# Substitutions in a nanobody against a Bacillus integrase

Target, an integrase from Bacillus: MTRISTKDFRNLPIEKWNVTTFREYLKHVHEERYKIPYVTRSHAIEGRMLKAFIAEYKPEATKQFIDACFADYKPTREYPGLNFAFMYSYMKSRLLPRILEEIRRKGAHLSRNTEHISVSTEEIIDYL

Starting nanobody, numbered sequentially along the chain: QVQLQESGGGLVQPGGSLRLSCAASGFDVRSYWMSWVRQAPGEGREWVSTIEAPTGFKYYADSVEGRFTIARDNVKNTLYLLMDSLKSDDTAVYYCARINITPFKIELDYWGQGTQVTVSS

The structures and outcomes described here were computed from a structural model, so they are plausible predictions that no measurement has confirmed.

1. The first design combined T50I in CDR2 with I101N and P103M in CDR3, and it scored below the starting nanobody, which remained the parent. In the parent, T50 only grazed target I45, but I101 lay against target A85, F86 and Y90. P103 nestled among target Y73, Y79 and F86, with its backbone hydrogen bonded to target N83. The variant could not be placed reliably on the target. Disturbing these hydrophobic CDR3 contacts was a likely cause, although no single substitution could be blamed.

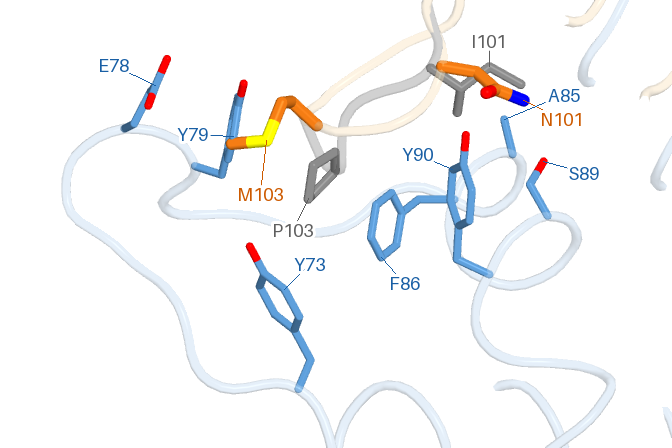
P103M and I101N laid onto the parent's pose near target Y73, Y79, F86 and Y90, with old side chains in gray, new ones in orange and target residues in blue. Each close-up shows one of several predicted models, with close polar atoms joined by dashes; only those that persist from model to model count as bonds in the text.

2. With W33Y in CDR1, computed binding went down. The parent's tryptophan rested on target M49 and Y88, and the model found no convincing arrangement for the tyrosine variant. Tyrosine is aromatic too, but its smaller ring probably covered this patch less well than the indole. W33 stayed.

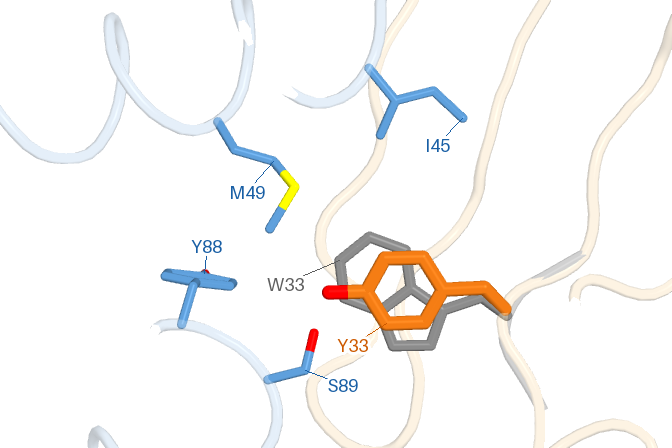
W33Y superimposed on the parent's pose, with target I45, M49, Y88 and S89.

3. Together, the CDR3 substitutions I101P, F104I and K105S were expected to reduce affinity, and they were dropped. In the parent, I101 filled its hydrophobic site, F104 leaned on target P80, and K105 just reached target N83. The variant gave no trustworthy complex to compare. Proline at 101 would both remove packing surface and restrict the backbone, but its effect could not be separated from the others.

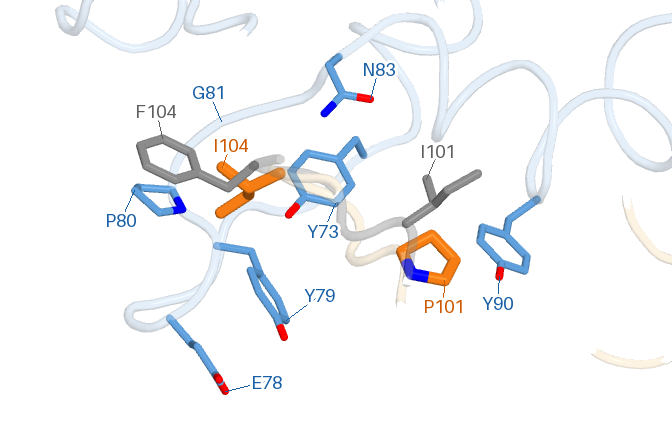
F104I and I101P laid onto the parent's pose, near target Y79, P80, N83 and Y90.

4. F57R in CDR2 left computed binding about where it was. The phenylalanine had packed against target A52, whereas the arginine formed salt bridges with target E56 and E123. Elsewhere, binder P103 gained a backbone hydrogen bond with target L82. Charged groups give up water in order to pair, so the bridges may have been worth little more than the packing they replaced. The parent was unchanged.

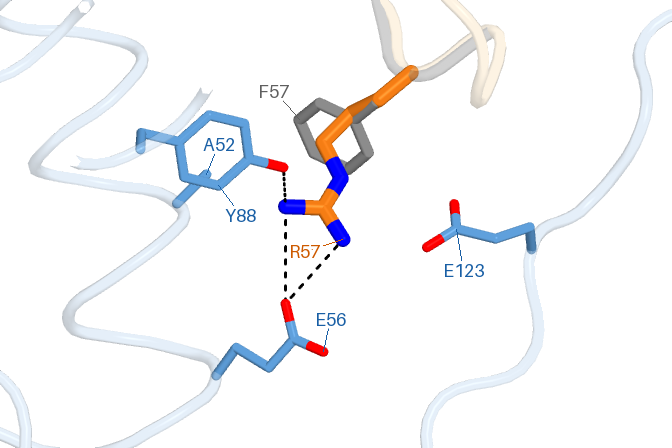
F57R with the parent laid onto the new pose, showing target A52, E56, Y88 and E123.

5. K105G in CDR3 scored far above the parent and was carried forward. The lysine had made only glancing contact with target N83, and the glycine merely skimmed target T40, R41, S42, N83 and A85. The larger changes were in its neighbors. Binder F104 left target P80 to pack against target R41 and form a main-chain hydrogen bond with it. Binder I101 added contact with target S89, while binder T102 lost its backbone hydrogen bond to target N83. Glycine tolerates backbone angles that other residues cannot, which probably let the loop settle more favorably. Removing a positive charge near target R41 may also have helped.

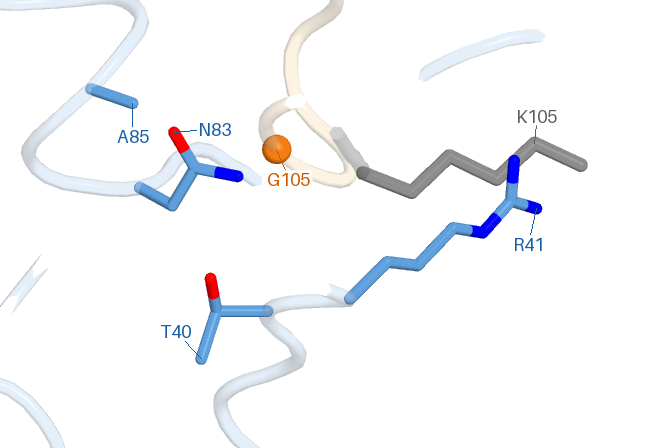
K105G, with target T40, R41, N83 and A85.

6. I101M in CDR3 sent computed binding sharply down. In the new parent, the isoleucine sat among target A85, F86, S89 and Y90, and with methionine there was no dependable binding mode. The two residues are similar in size and both nonpolar, so the site seemed to select for shape, favoring a compact, branched side chain over a flexible, linear one. I101 was retained.

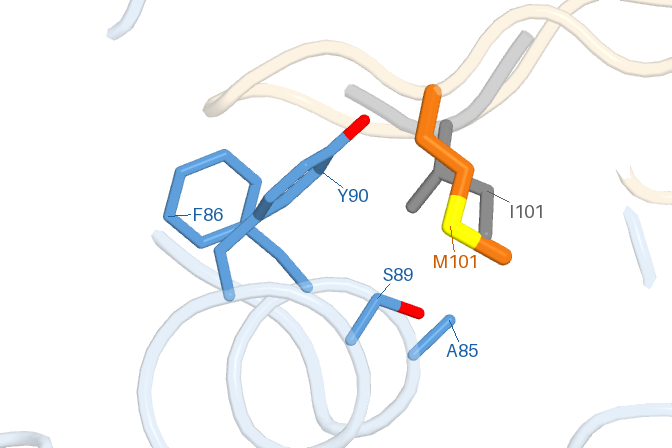
I101M overlaid on the parent's pose, among target A85, F86, S89 and Y90.

7. F57R, now in the K105G background, scored level with the parent and was not kept. Again the CDR2 residue exchanged packing on target A52 for a salt bridge with target E56. In CDR3, F104 gave up its packing and hydrogen bond with target R41 and returned to target P80, and binder E107 lost a salt bridge to the same arginine. The gains and losses apparently balanced.

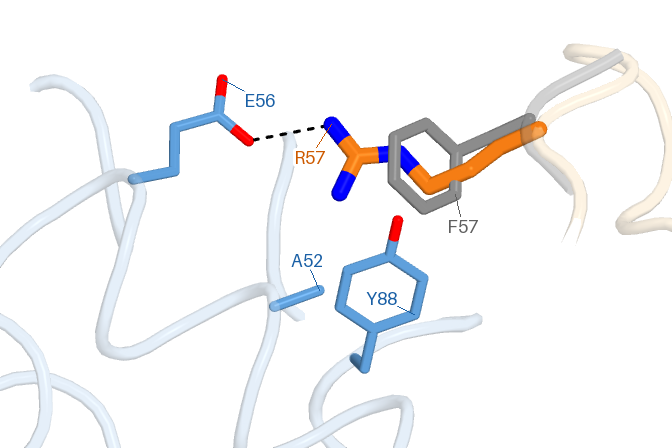
F57R beside target A52, E56 and Y88.

8. The CDR3 substitution N100R was expected to leave affinity essentially unchanged. The asparagine had no consistent contact with the target, and the longer arginine only brushed target Y79, while binder E107 stopped packing against target R41. This was consistent with a position at the rim of the interface. The parent kept N100.

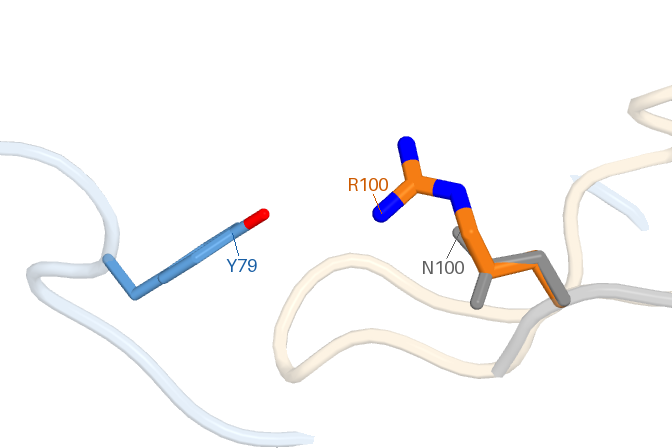
N100R and target Y79.

9. The design carrying T102F in CDR3 scored far below the parent and was discarded. The threonine had packed against target Y79. A phenylalanine might in principle stack on that ring, but the model could not settle on a complex. Most likely there was too little room for it, or the loop depended on the small, branched threonine for its shape.

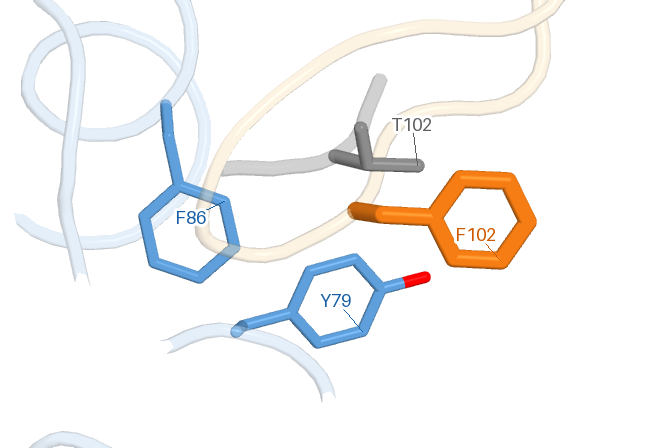
T102F placed on the parent's pose, next to target Y79 and F86.

10. P103Y, F104I and G105A, consecutive substitutions in CDR3, were expected to reduce affinity greatly and were not adopted. The parent's P103 fitted against target Y73, Y79 and F86, its F104 lay on target R41 and Y79, and both backbones hydrogen bonded to target N83. G105 touched the target only lightly. No reliable pose emerged for the variant. Replacing both a proline and a glycine could well have reshaped the loop, though the share of each substitution was unknown.

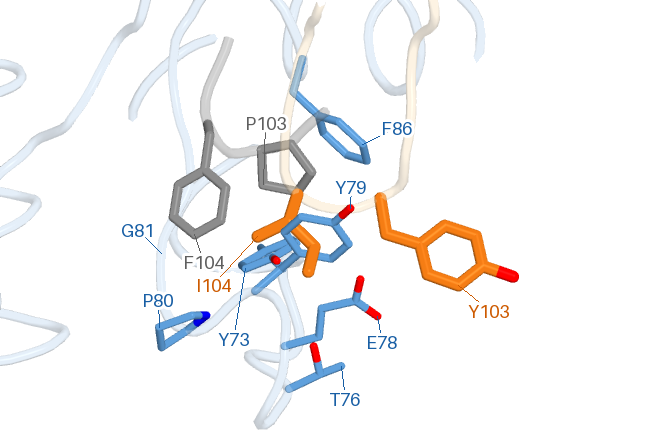
P103Y and F104I laid onto the parent's pose, with target Y73, Y79, P80 and F86.

11. Computed binding held steady with Y59W in CDR2. The tyrosine had packed on target R48 and M49, and the tryptophan kept those contacts while spreading to target I45, A52 and Y88. Binder P103 also picked up target L82, and binder F104 reached target V39 and P80. However, binder F57 came away from target A52, and binder I101 from target A85. The larger ring seemed to redistribute the packing without improving it, and Y59 remained.

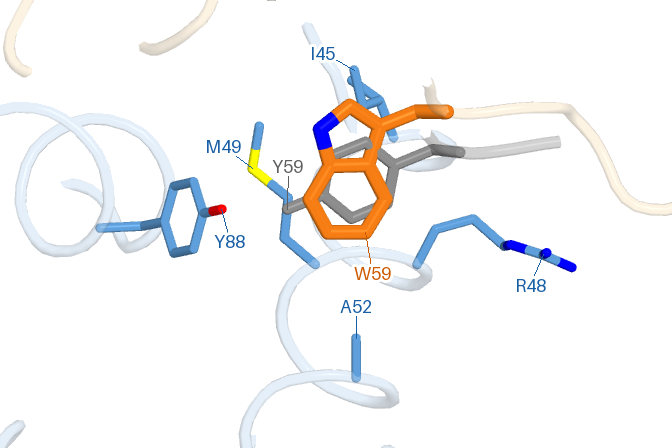
Y59W among target I45, R48, M49, A52 and Y88.

12. The next design joined F57R in CDR2 with N100R and F104G in CDR3, and computed binding went up by a wide margin, making it the parent. R57 traded packing on target A52 for the salt bridge to target E56, and R100 now hydrogen bonded to target Y79. G104 gave up the phenylalanine's packing and backbone hydrogen bonds, lying only loosely by target V39, R41, Y79 and N83, while binder T102 recovered its backbone hydrogen bond to target N83. Since each arginine had been neutral alone, a second glycine may have let the loop seat better and brought R100 into position. F104G was never tested by itself, however, so the gain belonged to the combination.

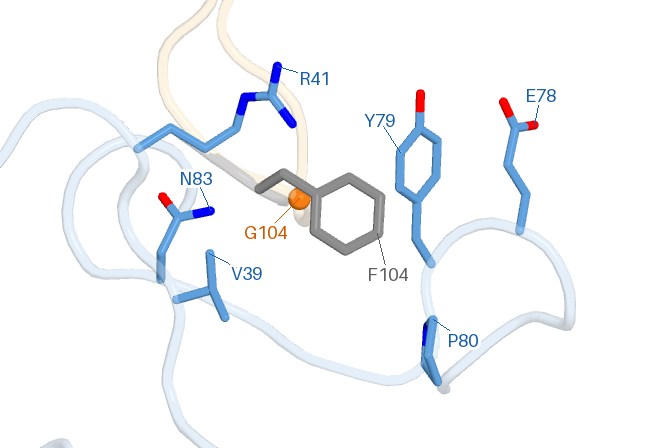
F104G, with target V39, R41, Y79, P80 and N83.

13. Y59N in CDR2, with R100Y and P103S in CDR3, scored far below this parent, and none was kept. The substitutions removed the ring that covered target R48 and M49, the arginine that bonded to target Y79, and the proline that met target Y73, Y79 and F86. The variant's placement was too uncertain to read contacts from. Small polar residues at 59 and 103 were plausibly poor replacements for rings that packed on the target.

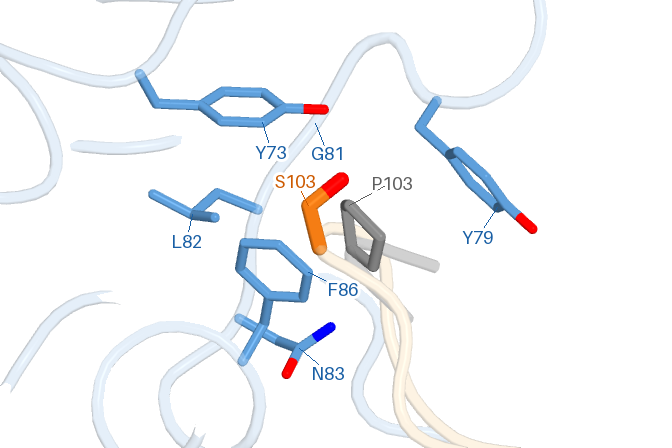
P103S superimposed on the parent's pose, near target Y73, Y79, N83 and F86.

14. When T50I and E52N in CDR2 were combined with R100K in CDR3, computed binding fell steeply, and the parent stood. I50 packed against target I45, which the threonine had only grazed, and binder Y59 gained a hydrogen bond to target Y88. But the shorter N52 lost the glutamate's hydrogen bond and packing with that tyrosine, K100 did not keep the bond to target Y79, and binder E107 drew away from target R41. The lost contacts with the target's tyrosines probably outweighed the gains, although the substitutions were not tested separately.

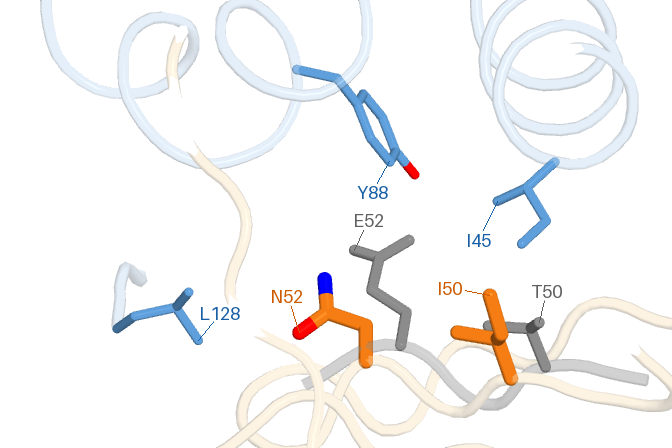
E52N and T50I, with target I45, Y88 and L128.

15. L108F, near the end of CDR3, was expected to enhance affinity, and this design became the parent. The leucine had made no lasting contact with the target, whereas the phenylalanine reached target I45, which binder W47 and I106 also packed against. The longer, flat side chain appeared to extend an existing hydrophobic cluster without costing contacts elsewhere.

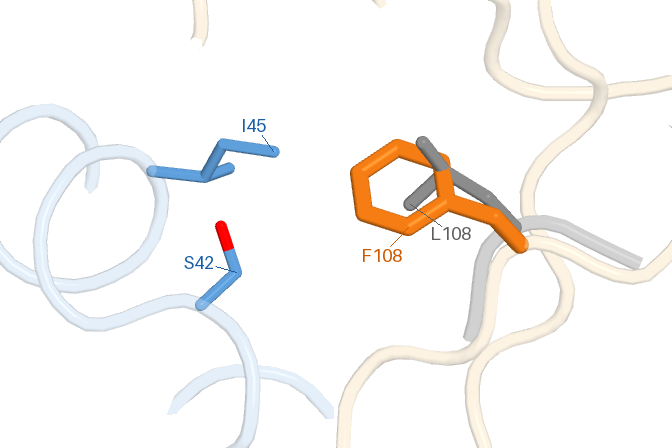
L108F beside target S42 and I45.

16. On its own, P103Y in CDR3 scored far below the parent and was rejected. The proline had packed among target Y73, Y79 and F86 with its backbone bonded to target N83, and the tyrosine variant yielded no credible complex. An aromatic pocket need not welcome another aromatic ring. This one probably suited proline because it is compact and holds the backbone in place for the hydrogen bond.

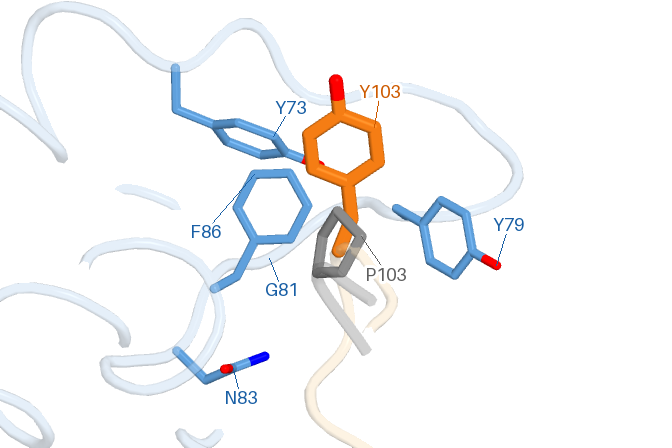
P103Y overlaid on the parent's pose, with target Y73, Y79, G81, N83 and F86.

17. Computed binding went down with I101V in CDR3, so the isoleucine stayed. Valine touched the same target residues, A85, F86, S89 and Y90, and the contacts alone did not explain the decline. With one carbon fewer, it may simply have filled the site less snugly.

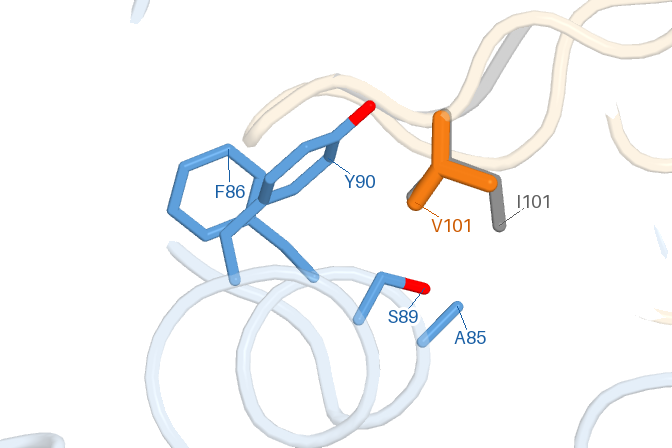
I101V among target A85, F86, S89 and Y90.

18. I101W, at the same position, was expected to reduce affinity and was not carried forward. The tryptophan kept contact with target A85, S89 and Y90, added a hydrogen bond to that serine, and reached target I45 and M49, but it no longer met target F86. Binder I106 lost its packing on target I45 and A85, and binder F108 lost target I45. The indole seemed too large for the isoleucine's site and apparently made its new contacts at its neighbors' expense.

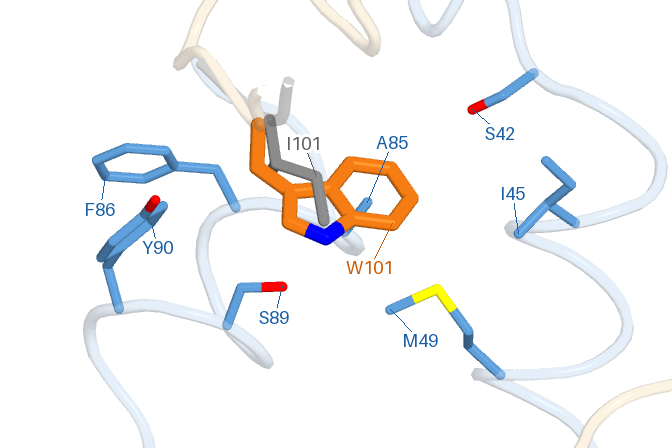
I101W, with target I45, M49, A85, F86, S89 and Y90.

The best design overall was design 15, which carried F57R, N100R, F104G, K105G and L108F. It scored far above the starting nanobody, and its interface was predicted with confidence.

Final nanobody: QVQLQESGGGLVQPGGSLRLSCAASGFDVRSYWMSWVRQAPGEGREWVSTIEAPTGRKYYADSVEGRFTIARDNVKNTLYLLMDSLKSDDTAVYYCARIRITPGGIEFDYWGQGTQVTVSS

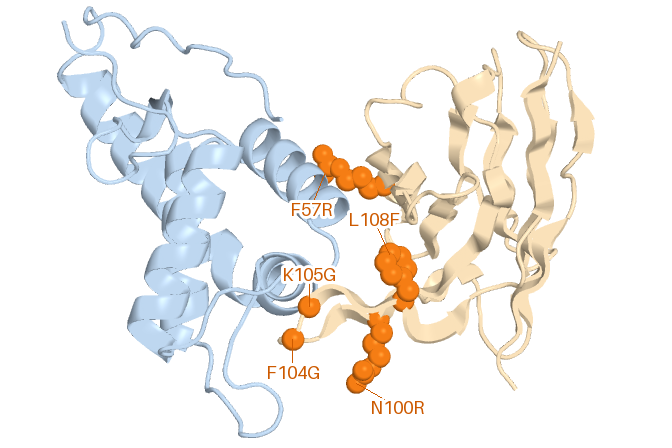
The whole final complex, with the target in pale blue, the nanobody in pale orange and the side chains that differ from the start as orange spheres.

Against this target, the predictions favored a CDR3 with compact, closely fitted side chains at 101 to 103. Isoleucine at 101 suited the site formed by target A85, F86, S89 and Y90 better than valine, methionine or tryptophan. Threonine at 102 lay on target Y79, proline at 103 fitted among target Y73, Y79 and F86, and both offered their backbones to target N83. Just beyond them, the model preferred glycine at 105, and also at 104 when it came with arginines at 57 and 100, which reached target E56 and Y79 respectively. Binder I106 and a phenylalanine at 108 supplied hydrophobic cover for target I45.

Outside CDR3, the predictions favored tryptophan at 33 over target M49 and Y88, glutamate at 52 bonded to target Y88, and an aromatic residue at 59, where tyrosine and tryptophan served about equally. Framework residues W47, Y60 and D62 held target R48 through packing, a backbone hydrogen bond and a salt bridge, though they were never varied. The changes to avoid, by these predictions, were large aromatic rings at 101 to 103, a smaller ring at 33, and side chains that gained contacts by displacing well-placed neighbors.